A minibinder against a Streptococcus gallolyticus glyoxalase-family protein

A leucine on an accessible β-strand marked the binding site on the target, the glyoxalase/bleomycin resistance protein/dioxygenase of Streptococcus gallolyticus. The strand offered backbone hydrogen bonds and was flanked by a helix and an acidic loop. All structures and binding changes described here were predicted by computation, and none was measured.

Target sequence: MKSISQIMLYVEDTEKCATFWVEKIGFTLKQTMLGPAETTAFVLVPQADSETAIVLLNKRAVAEYSPEVNLETPSLMFSCDDVKQTRENLTRLGVVVGDIVQIGNVLTCNFCDPEGHYFAFSESK

Starting binder, 72 residues: SRPTIREAREIVREARRRYMEREGISEEEARNIIFQLRFDPDADASAYDPAPLRPVRRDPDGRLVVEISPPV

Here is the predicted structure of the unmutated complex.
């Protein structure tokens, strides 16, 4: 094993969520895939050379074809250079964000996707 | 400029339609084929209109993959 290559996020509307990650969070669309039942998947990366991608998959399709899969949204913490500035930027773009909180010596902040899934970011040290 | 998410979805769906017509295959036969579009950060949407239908390959799981990215 080397690194996490993909993290799957199961959503109701993959196009709407992918648009959010690209236009609001600043991810780059790396790949688009069309698979069974004409469901579209989007592979998104925070930087073009990132080894880890998020993959947005249609929740209903996965439930039908792979009923054993856990469809729940995982807790993800993204790194950023400046939590305060990032929160300000996301607010300006209309993203629902929480208050900045300190956990130990680390500042963190939550943000919400269009379907009500919450994620967090913190300063990388 | 780079394709939007909506444009990317449309490109992939159209490429699948063109592939099925070219190969004379049914929806059932195409069910296990993955149509994959990788984006060049330096290309704009016009590089994918129409997207090329490149030779079929197999991924590590043995599935057929049709690459529809522009050639280098």

The binder's first strand paired with the target strand, Phe35, Leu37 and Phe39 making backbone hydrogen bonds to target Leu34, Thr32 and Lys30, respectively. From the binder's first helix, Ile5 lay against target Glu15, Ala18, Thr19, Val22, Leu29 and Phe42, while Val12 covered target Thr32 and Leu34. Binder Arg9 formed a salt bridge with target Glu15, and binder Arg13 and Arg16 did so with target Glu38. Each variant was made from the running best and compared with it. All replacements were in the binder.

(1) R6M, A8V and R38K gave lower predicted affinity. In the first helix, Arg6 had rested on target Glu15 and Ala8 had grazed target Leu29 and Thr32; on the strand, Arg38 had lain against target Gln31. The variant could not be placed reliably, so its contacts were unknown. Removing a positive charge beside a glutamate may have contributed.

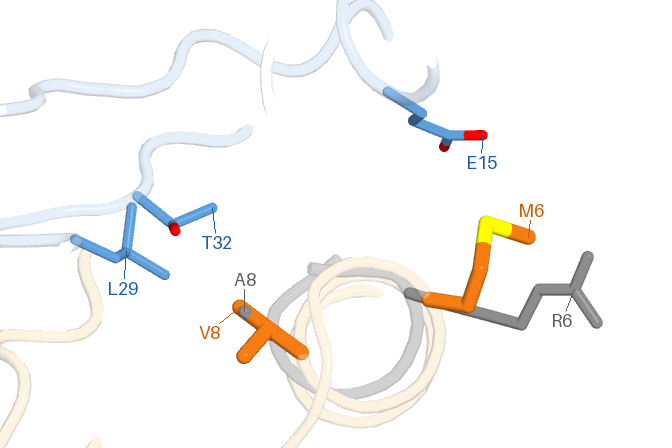
A8V and R6M near target Glu15, Leu29 and Thr32, with old side chains in gray, new ones in orange and target residues in blue. These views use one predicted model apiece and draw its polar contacts as dashes; only those that persist from model to model count as bonds in the text.

(2) With R6E, R16E, I34M and L37M, predicted affinity decreased sharply, and no dependable binding mode emerged. The methionines altered the pairing strand, while the glutamates reversed charges beside target Glu15 and Glu38. Repulsion was a plausible cause, particularly where Arg16 had formed a salt bridge.

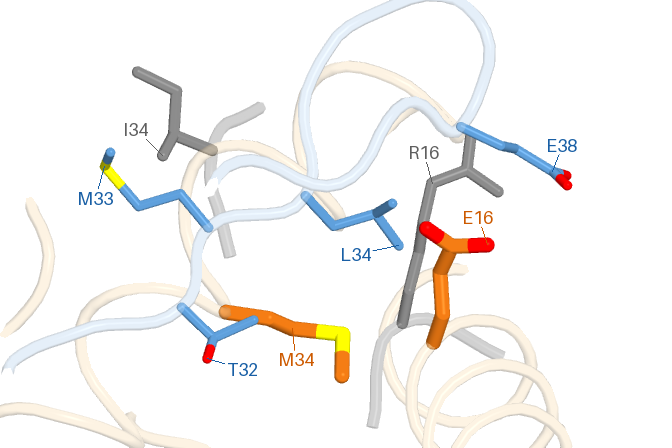
R16E and I34M laid onto the earlier design's pose, with target Thr32, Met33, Leu34 and Glu38.

(3) Predicted affinity was much lower for A8L, R38I and F39T, and the complex was uncertain. Phe39, just past the binder strand, had packed against target Leu29 and Gln31. Threonine offered less nonpolar surface there, and leucine may have crowded the space at position 8, but neither effect was isolated.

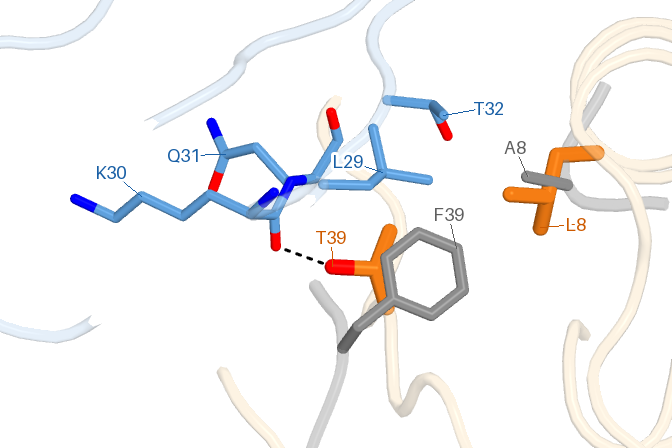
F39T and A8L beside target Leu29, Lys30, Gln31 and Thr32.

(4) I5F, R16Q and R38Y caused a large decrease in predicted affinity, leaving no trustworthy model of the interface. An aromatic ring may have been too bulky for the largely hydrophobic pocket occupied by Ile5. Glutamine also lacked the charge with which Arg16 had engaged target Glu38.

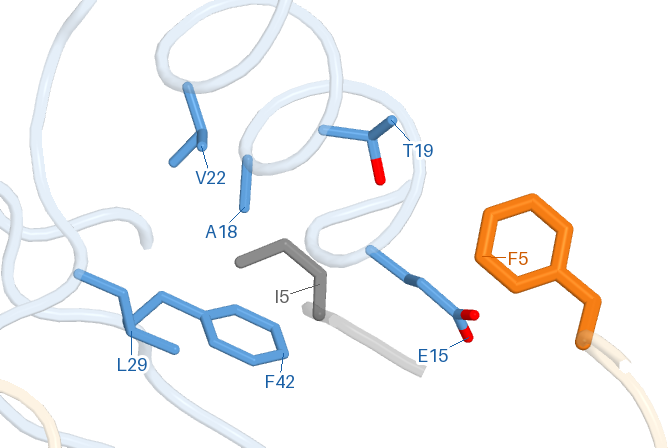
I5F laid onto the earlier design's pose, among target Glu15, Ala18, Thr19, Val22, Leu29 and Phe42.

(5) R13H, L37V and R38D increased predicted affinity. Asp38 hydrogen-bonded to target Gln31, against which arginine had only packed. His13 gave up the salt bridge to target Glu38 and leaned on target Leu34, Val37 kept the backbone bond to target Thr32, and binder Phe39 gained contact with that threonine. The new hydrogen bond may have helped, although it was not tested alone. This variant became the running best.

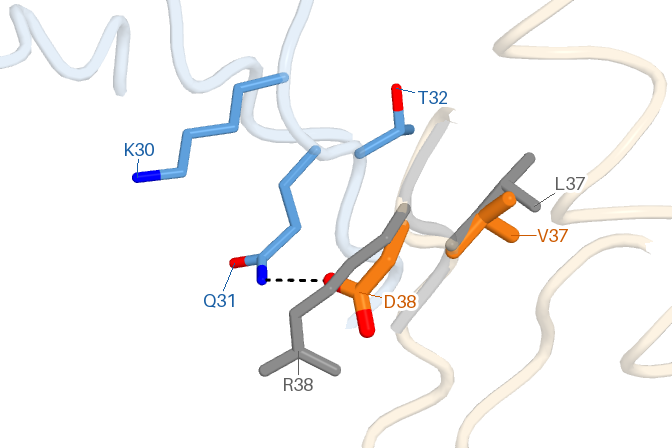
L37V and R38D opposite target Lys30, Gln31 and Thr32.

(6) Predicted affinity decreased with I34E and F39A. Ala39 retained the backbone bond to target Lys30 and contact with target Leu29, but no longer reached target Gln31 or Thr32. Position 34 remained at the fringe, and binder Arg2 gained contact with target Thr28. Alanine may have provided too little packing, or glutamate may have suited the strand poorly.

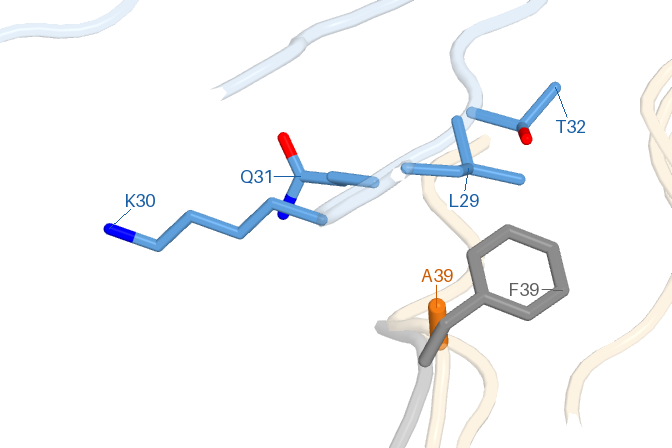
F39A with target Leu29, Lys30, Gln31 and Thr32.

(7) The combination of I5S, D38E and R63L had lower predicted affinity. Ser5 touched only target Ala18 and Phe42, probably leaving the pocket underfilled. The longer Glu38 packed on target Gln31 without hydrogen-bonding to it, and binder Gln36 supplied such a bond instead. Leu63, in the third strand, lost arginine's faint contact with target Pro36.

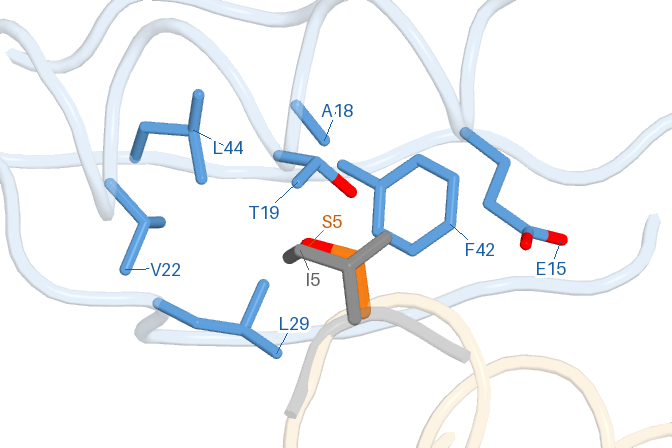
I5S among target Glu15, Ala18, Thr19, Val22, Leu29, Phe42 and Leu44.

(8) For I5Q, H13M and V37T, predicted affinity was lower. Gln5 gained a hydrogen bond to target Thr19 but lost target Glu15 and Leu29, and binder Arg9 lost its salt bridge. Met13 and Thr37 preserved their predecessors' contacts. A polar bond at position 5 appeared to be a poor exchange for hydrophobic packing.

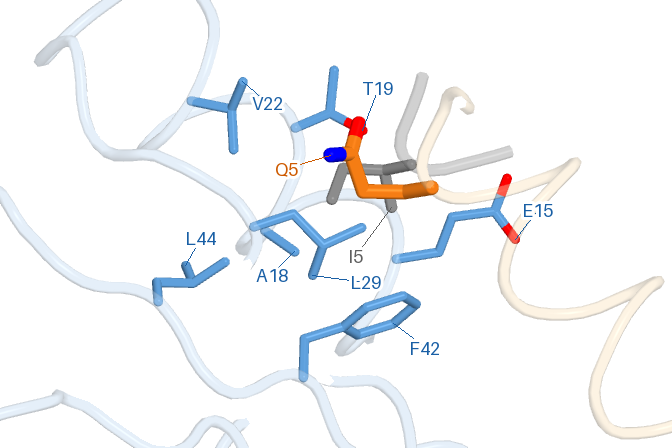
I5Q among target Glu15, Ala18, Thr19, Val22, Leu29, Phe42 and Leu44.

(9) H13N, R31W, F35W and F39T lowered predicted affinity greatly, and the binder's position became unclear. The replacements made the side chains facing target Leu34 (position 13) and Leu29 (position 39) smaller and more polar. They also put bulky rings in the pairing strand and in the second helix near target Pro36. Any of these could have been responsible.

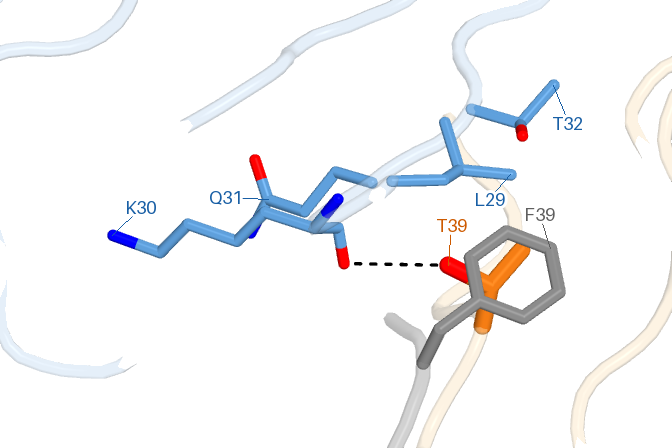
F39T near target Leu29, Lys30, Gln31 and Thr32.

(10) E27F and F35Y decreased predicted affinity. Phe27 removed a negative charge from the second helix near target Glu38, though it scarcely touched that residue. Tyr35 kept the backbone bond to target Leu34, and binder Gln36 gained a hydrogen bond to target Gln31. These seemingly harmless contact changes did not explain the decrease.

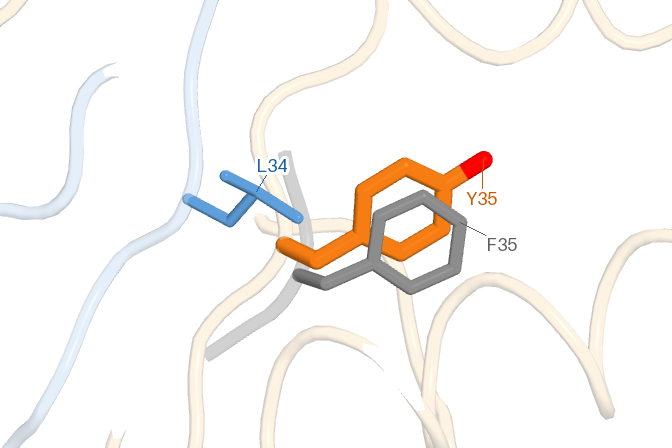
F35Y beside target Leu34.

(11) With H13R, V37L, F39V and P52A, predicted affinity increased markedly. Two replacements restored starting residues: Arg13 now packed on target Leu34, and Leu37 kept the bond to target Thr32. Val39 held target Leu29 and Lys30 but released Gln31 and Thr32, while Ala52 lay in a loop off the interface. Binder Arg2, Ala8 and Ile34 gained packing on target Thr28, Thr32 and Met33, respectively. A compact hydrophobic residue at position 39 may have let the binder settle closer, although alanine had given similar contacts there and credit could not be apportioned. All four replacements entered the running best.

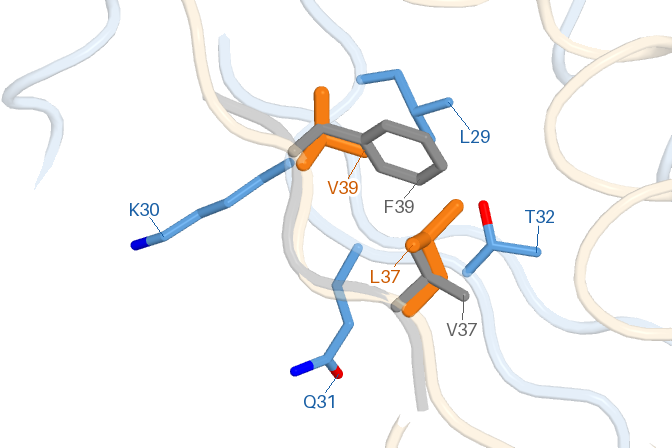
F39V and V37L along target Leu29, Lys30, Gln31 and Thr32.

(12) Predicted affinity was far lower after R2Y, R31V, I34D and V39T. Tyr2 stayed on target Thr28 and Val31 reached target Glu38. Asp34 added a hydrogen bond to the backbone of target Leu34, and Thr39 added bonds to that of target Leu29 and Lys30. However, binder Ala8 and Val12 both lost target Thr32, and binder Arg9 lost target Thr40. The extra polar bonds apparently did not compensate for looser helix packing.

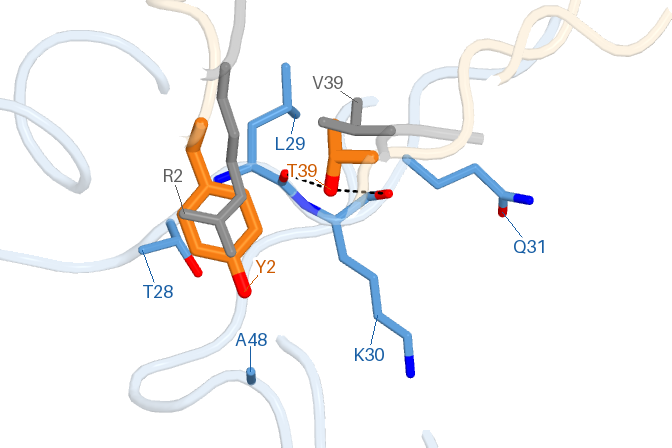
V39T and R2Y near target Thr28, Leu29, Lys30, Gln31 and Ala48.

(13) A8Q, R9M, D38E and R63M produced much lower predicted affinity. Met9 spread over target Glu15, Thr32, Leu34, Thr40 and Phe42 but could not form arginine's salt bridge. Gln8 shifted from target Thr32 to Leu29, and binder Arg2 left target Thr28. Glu38 still bonded to target Gln31, and position 63 remained peripheral. The charge at position 9 may have mattered more than broad contact, or the larger residue at position 8 may have displaced the helix.

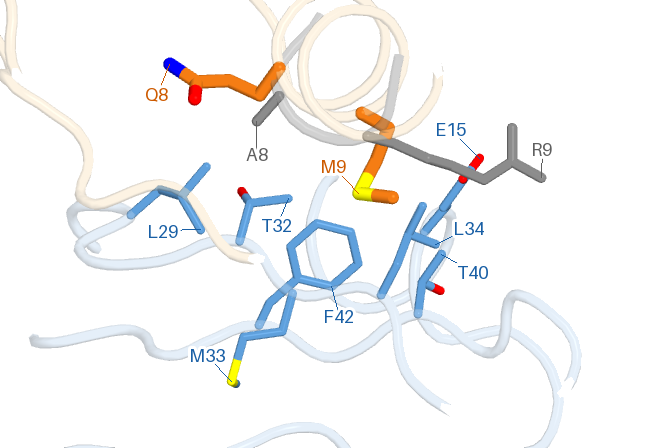
R9M and A8Q with target Glu15, Leu29, Thr32, Leu34, Thr40 and Phe42.

(14) Predicted affinity decreased for V12L and Q36A. Leu12 added target Met33 to valine's contacts, whereas Ala36 only brushed target Gln31 and Met33, on which glutamine had packed. The shortened strand side chain was a likely cost, although crowding by leucine could not be excluded.

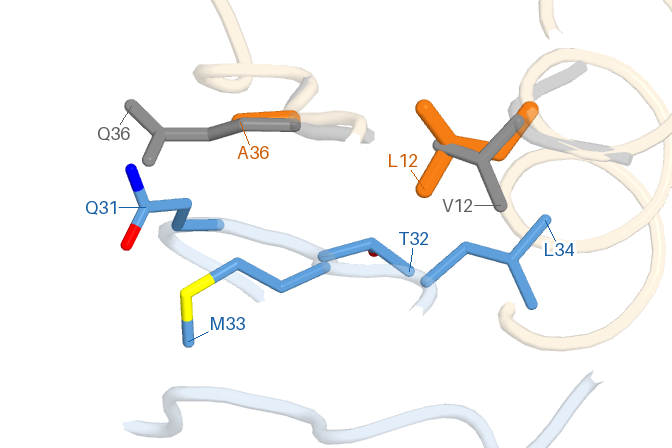
V12L and Q36A against target Gln31, Thr32, Met33 and Leu34.

(15) D38V, A43D, S46D and P55V resulted in lower predicted affinity. Val38 touched target Gln31 but could not hydrogen-bond to it. Binder Gln36 switched from packing on that residue to bonding with it, and binder Ile34 lost target Met33. The other replacements lay in loops away from the target, so the decrease was consistent with a useful role for Asp38, though effects on the fold remained possible.

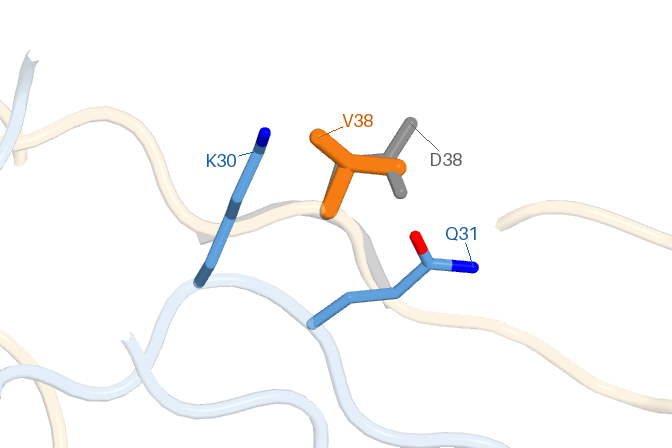
D38V beside target Lys30 and Gln31.

(16) A large decrease in predicted affinity followed P3K, I34L, F35N and Q36E, with no credible bound arrangement. Pro3 had been only marginally near target Leu29, but the other three positions ran along target Gln31, Met33 and Leu34. Asparagine generally suits β-strands less well than phenylalanine and may have undermined the pairing.

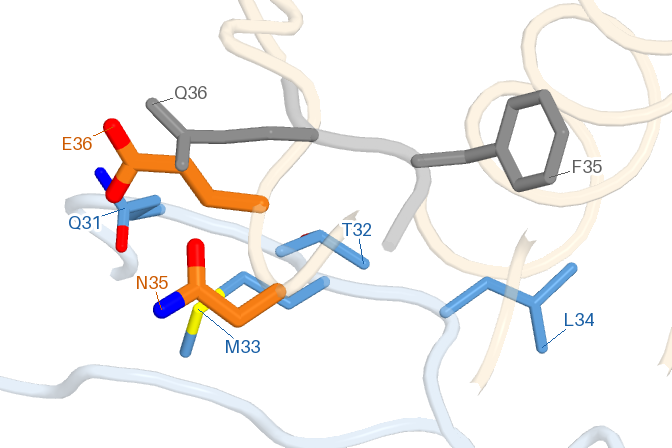
F35N and Q36E laid onto the earlier design's pose, with target Gln31, Thr32, Met33 and Leu34.

(17) R9I, R31Y and V39Q had far lower predicted affinity, and the interface could not be modelled with confidence. Isoleucine removed the charge that had paired with target Glu15, and tyrosine removed another near target Ala37. Glutamine put a polar group where valine had met target Leu29. The result echoed the earlier removal of Arg9 without isolating its effect.

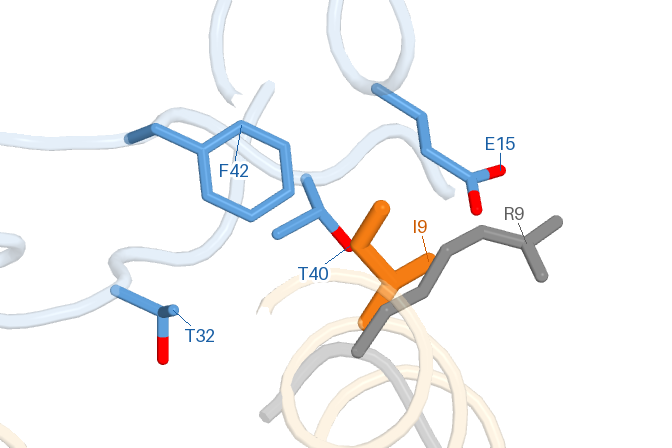
R9I near target Glu15, Thr32, Thr40 and Phe42.

(18) Predicted affinity was higher with N32K and R63I. Neither Lys32, in the second helix, nor Ile63 made lasting contact with the target. Instead, binder Arg31 gained packing on target Ala37 and a salt bridge to target Glu38, while binder Arg16 exchanged packing on that glutamate for a hydrogen bond to the backbone of target Ala37. The benefit was probably indirect, through better placement of these arginines. Both replacements were carried into the running best.

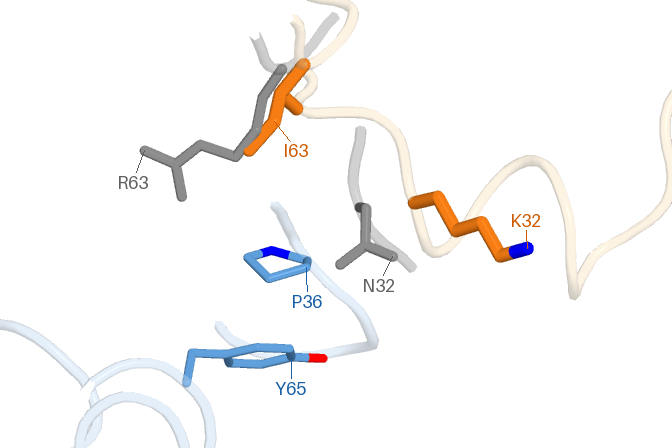
R63I and N32K with target Pro36 and Tyr65.

(19) V12Y, D38I and A52T decreased predicted affinity greatly. Tyr12 kept target Leu34 but lost target Thr32, and Ile38 forfeited the hydrogen bond to target Gln31. Thr52 remained off the interface. Although binder Leu37 gained packing on target Thr32, binder Ala8 lost it, and binder Arg16 lost target Leu34 and Ala37. The large ring may have lifted the helix away from the target strand.

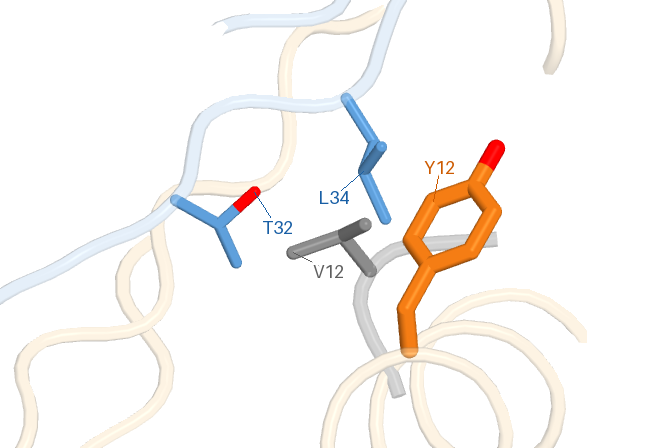
V12Y beside target Thr32 and Leu34.

Variant 18 was the best design overall. It differed from the start by N32K, R38D, F39V, P52A and R63I, and had much higher predicted affinity and a confidently modelled interface.

Final binder: SRPTIREAREIVREARRRYMEREGISEEEARKIIFQLDVDPDADASAYDPAALRPVRRDPDGILVVEISPPV

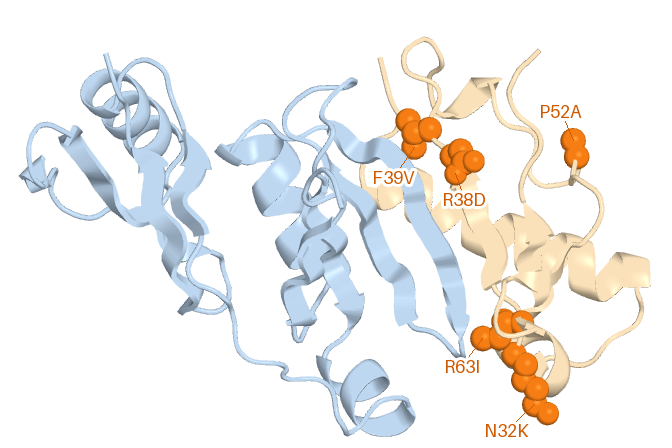
The final complex, with the target in pale blue, the binder in pale orange and side chains that differ from the start as orange spheres.

Because every variant combined replacements, the preferences at single positions remained inferences. The predictions favored a binder strand paired through positions 35, 37 and 39 with the backbone of target Leu34, Thr32 and Lys30. Along it, they favored Ile34 and Gln36 against target Met33, a short hydrogen-bonding aspartate at position 38 facing target Gln31, and a compact, nonpolar valine at position 39 against target Leu29.

On the binder's first helix, they favored a medium-sized aliphatic residue, Ile5, in the pocket formed by target Ala18, Val22, Leu29 and Phe42. Small side chains, Ala8 and Val12, suited the approach to target Thr32, with Val12 and Arg13 covering target Leu34. Positive charge was favored opposite the acidic residues, with binder Arg9 at target Glu15 and binder Arg16 and Arg31 at target Glu38.

The predictions argued against polar or aromatic residues at position 5, larger side chains at 8 and 12, polar ones at 39, and removal of those three salt-bridging arginines. Added hydrogen bonds or wider contact did not raise predicted affinity in variants that also gave up core packing or a salt bridge.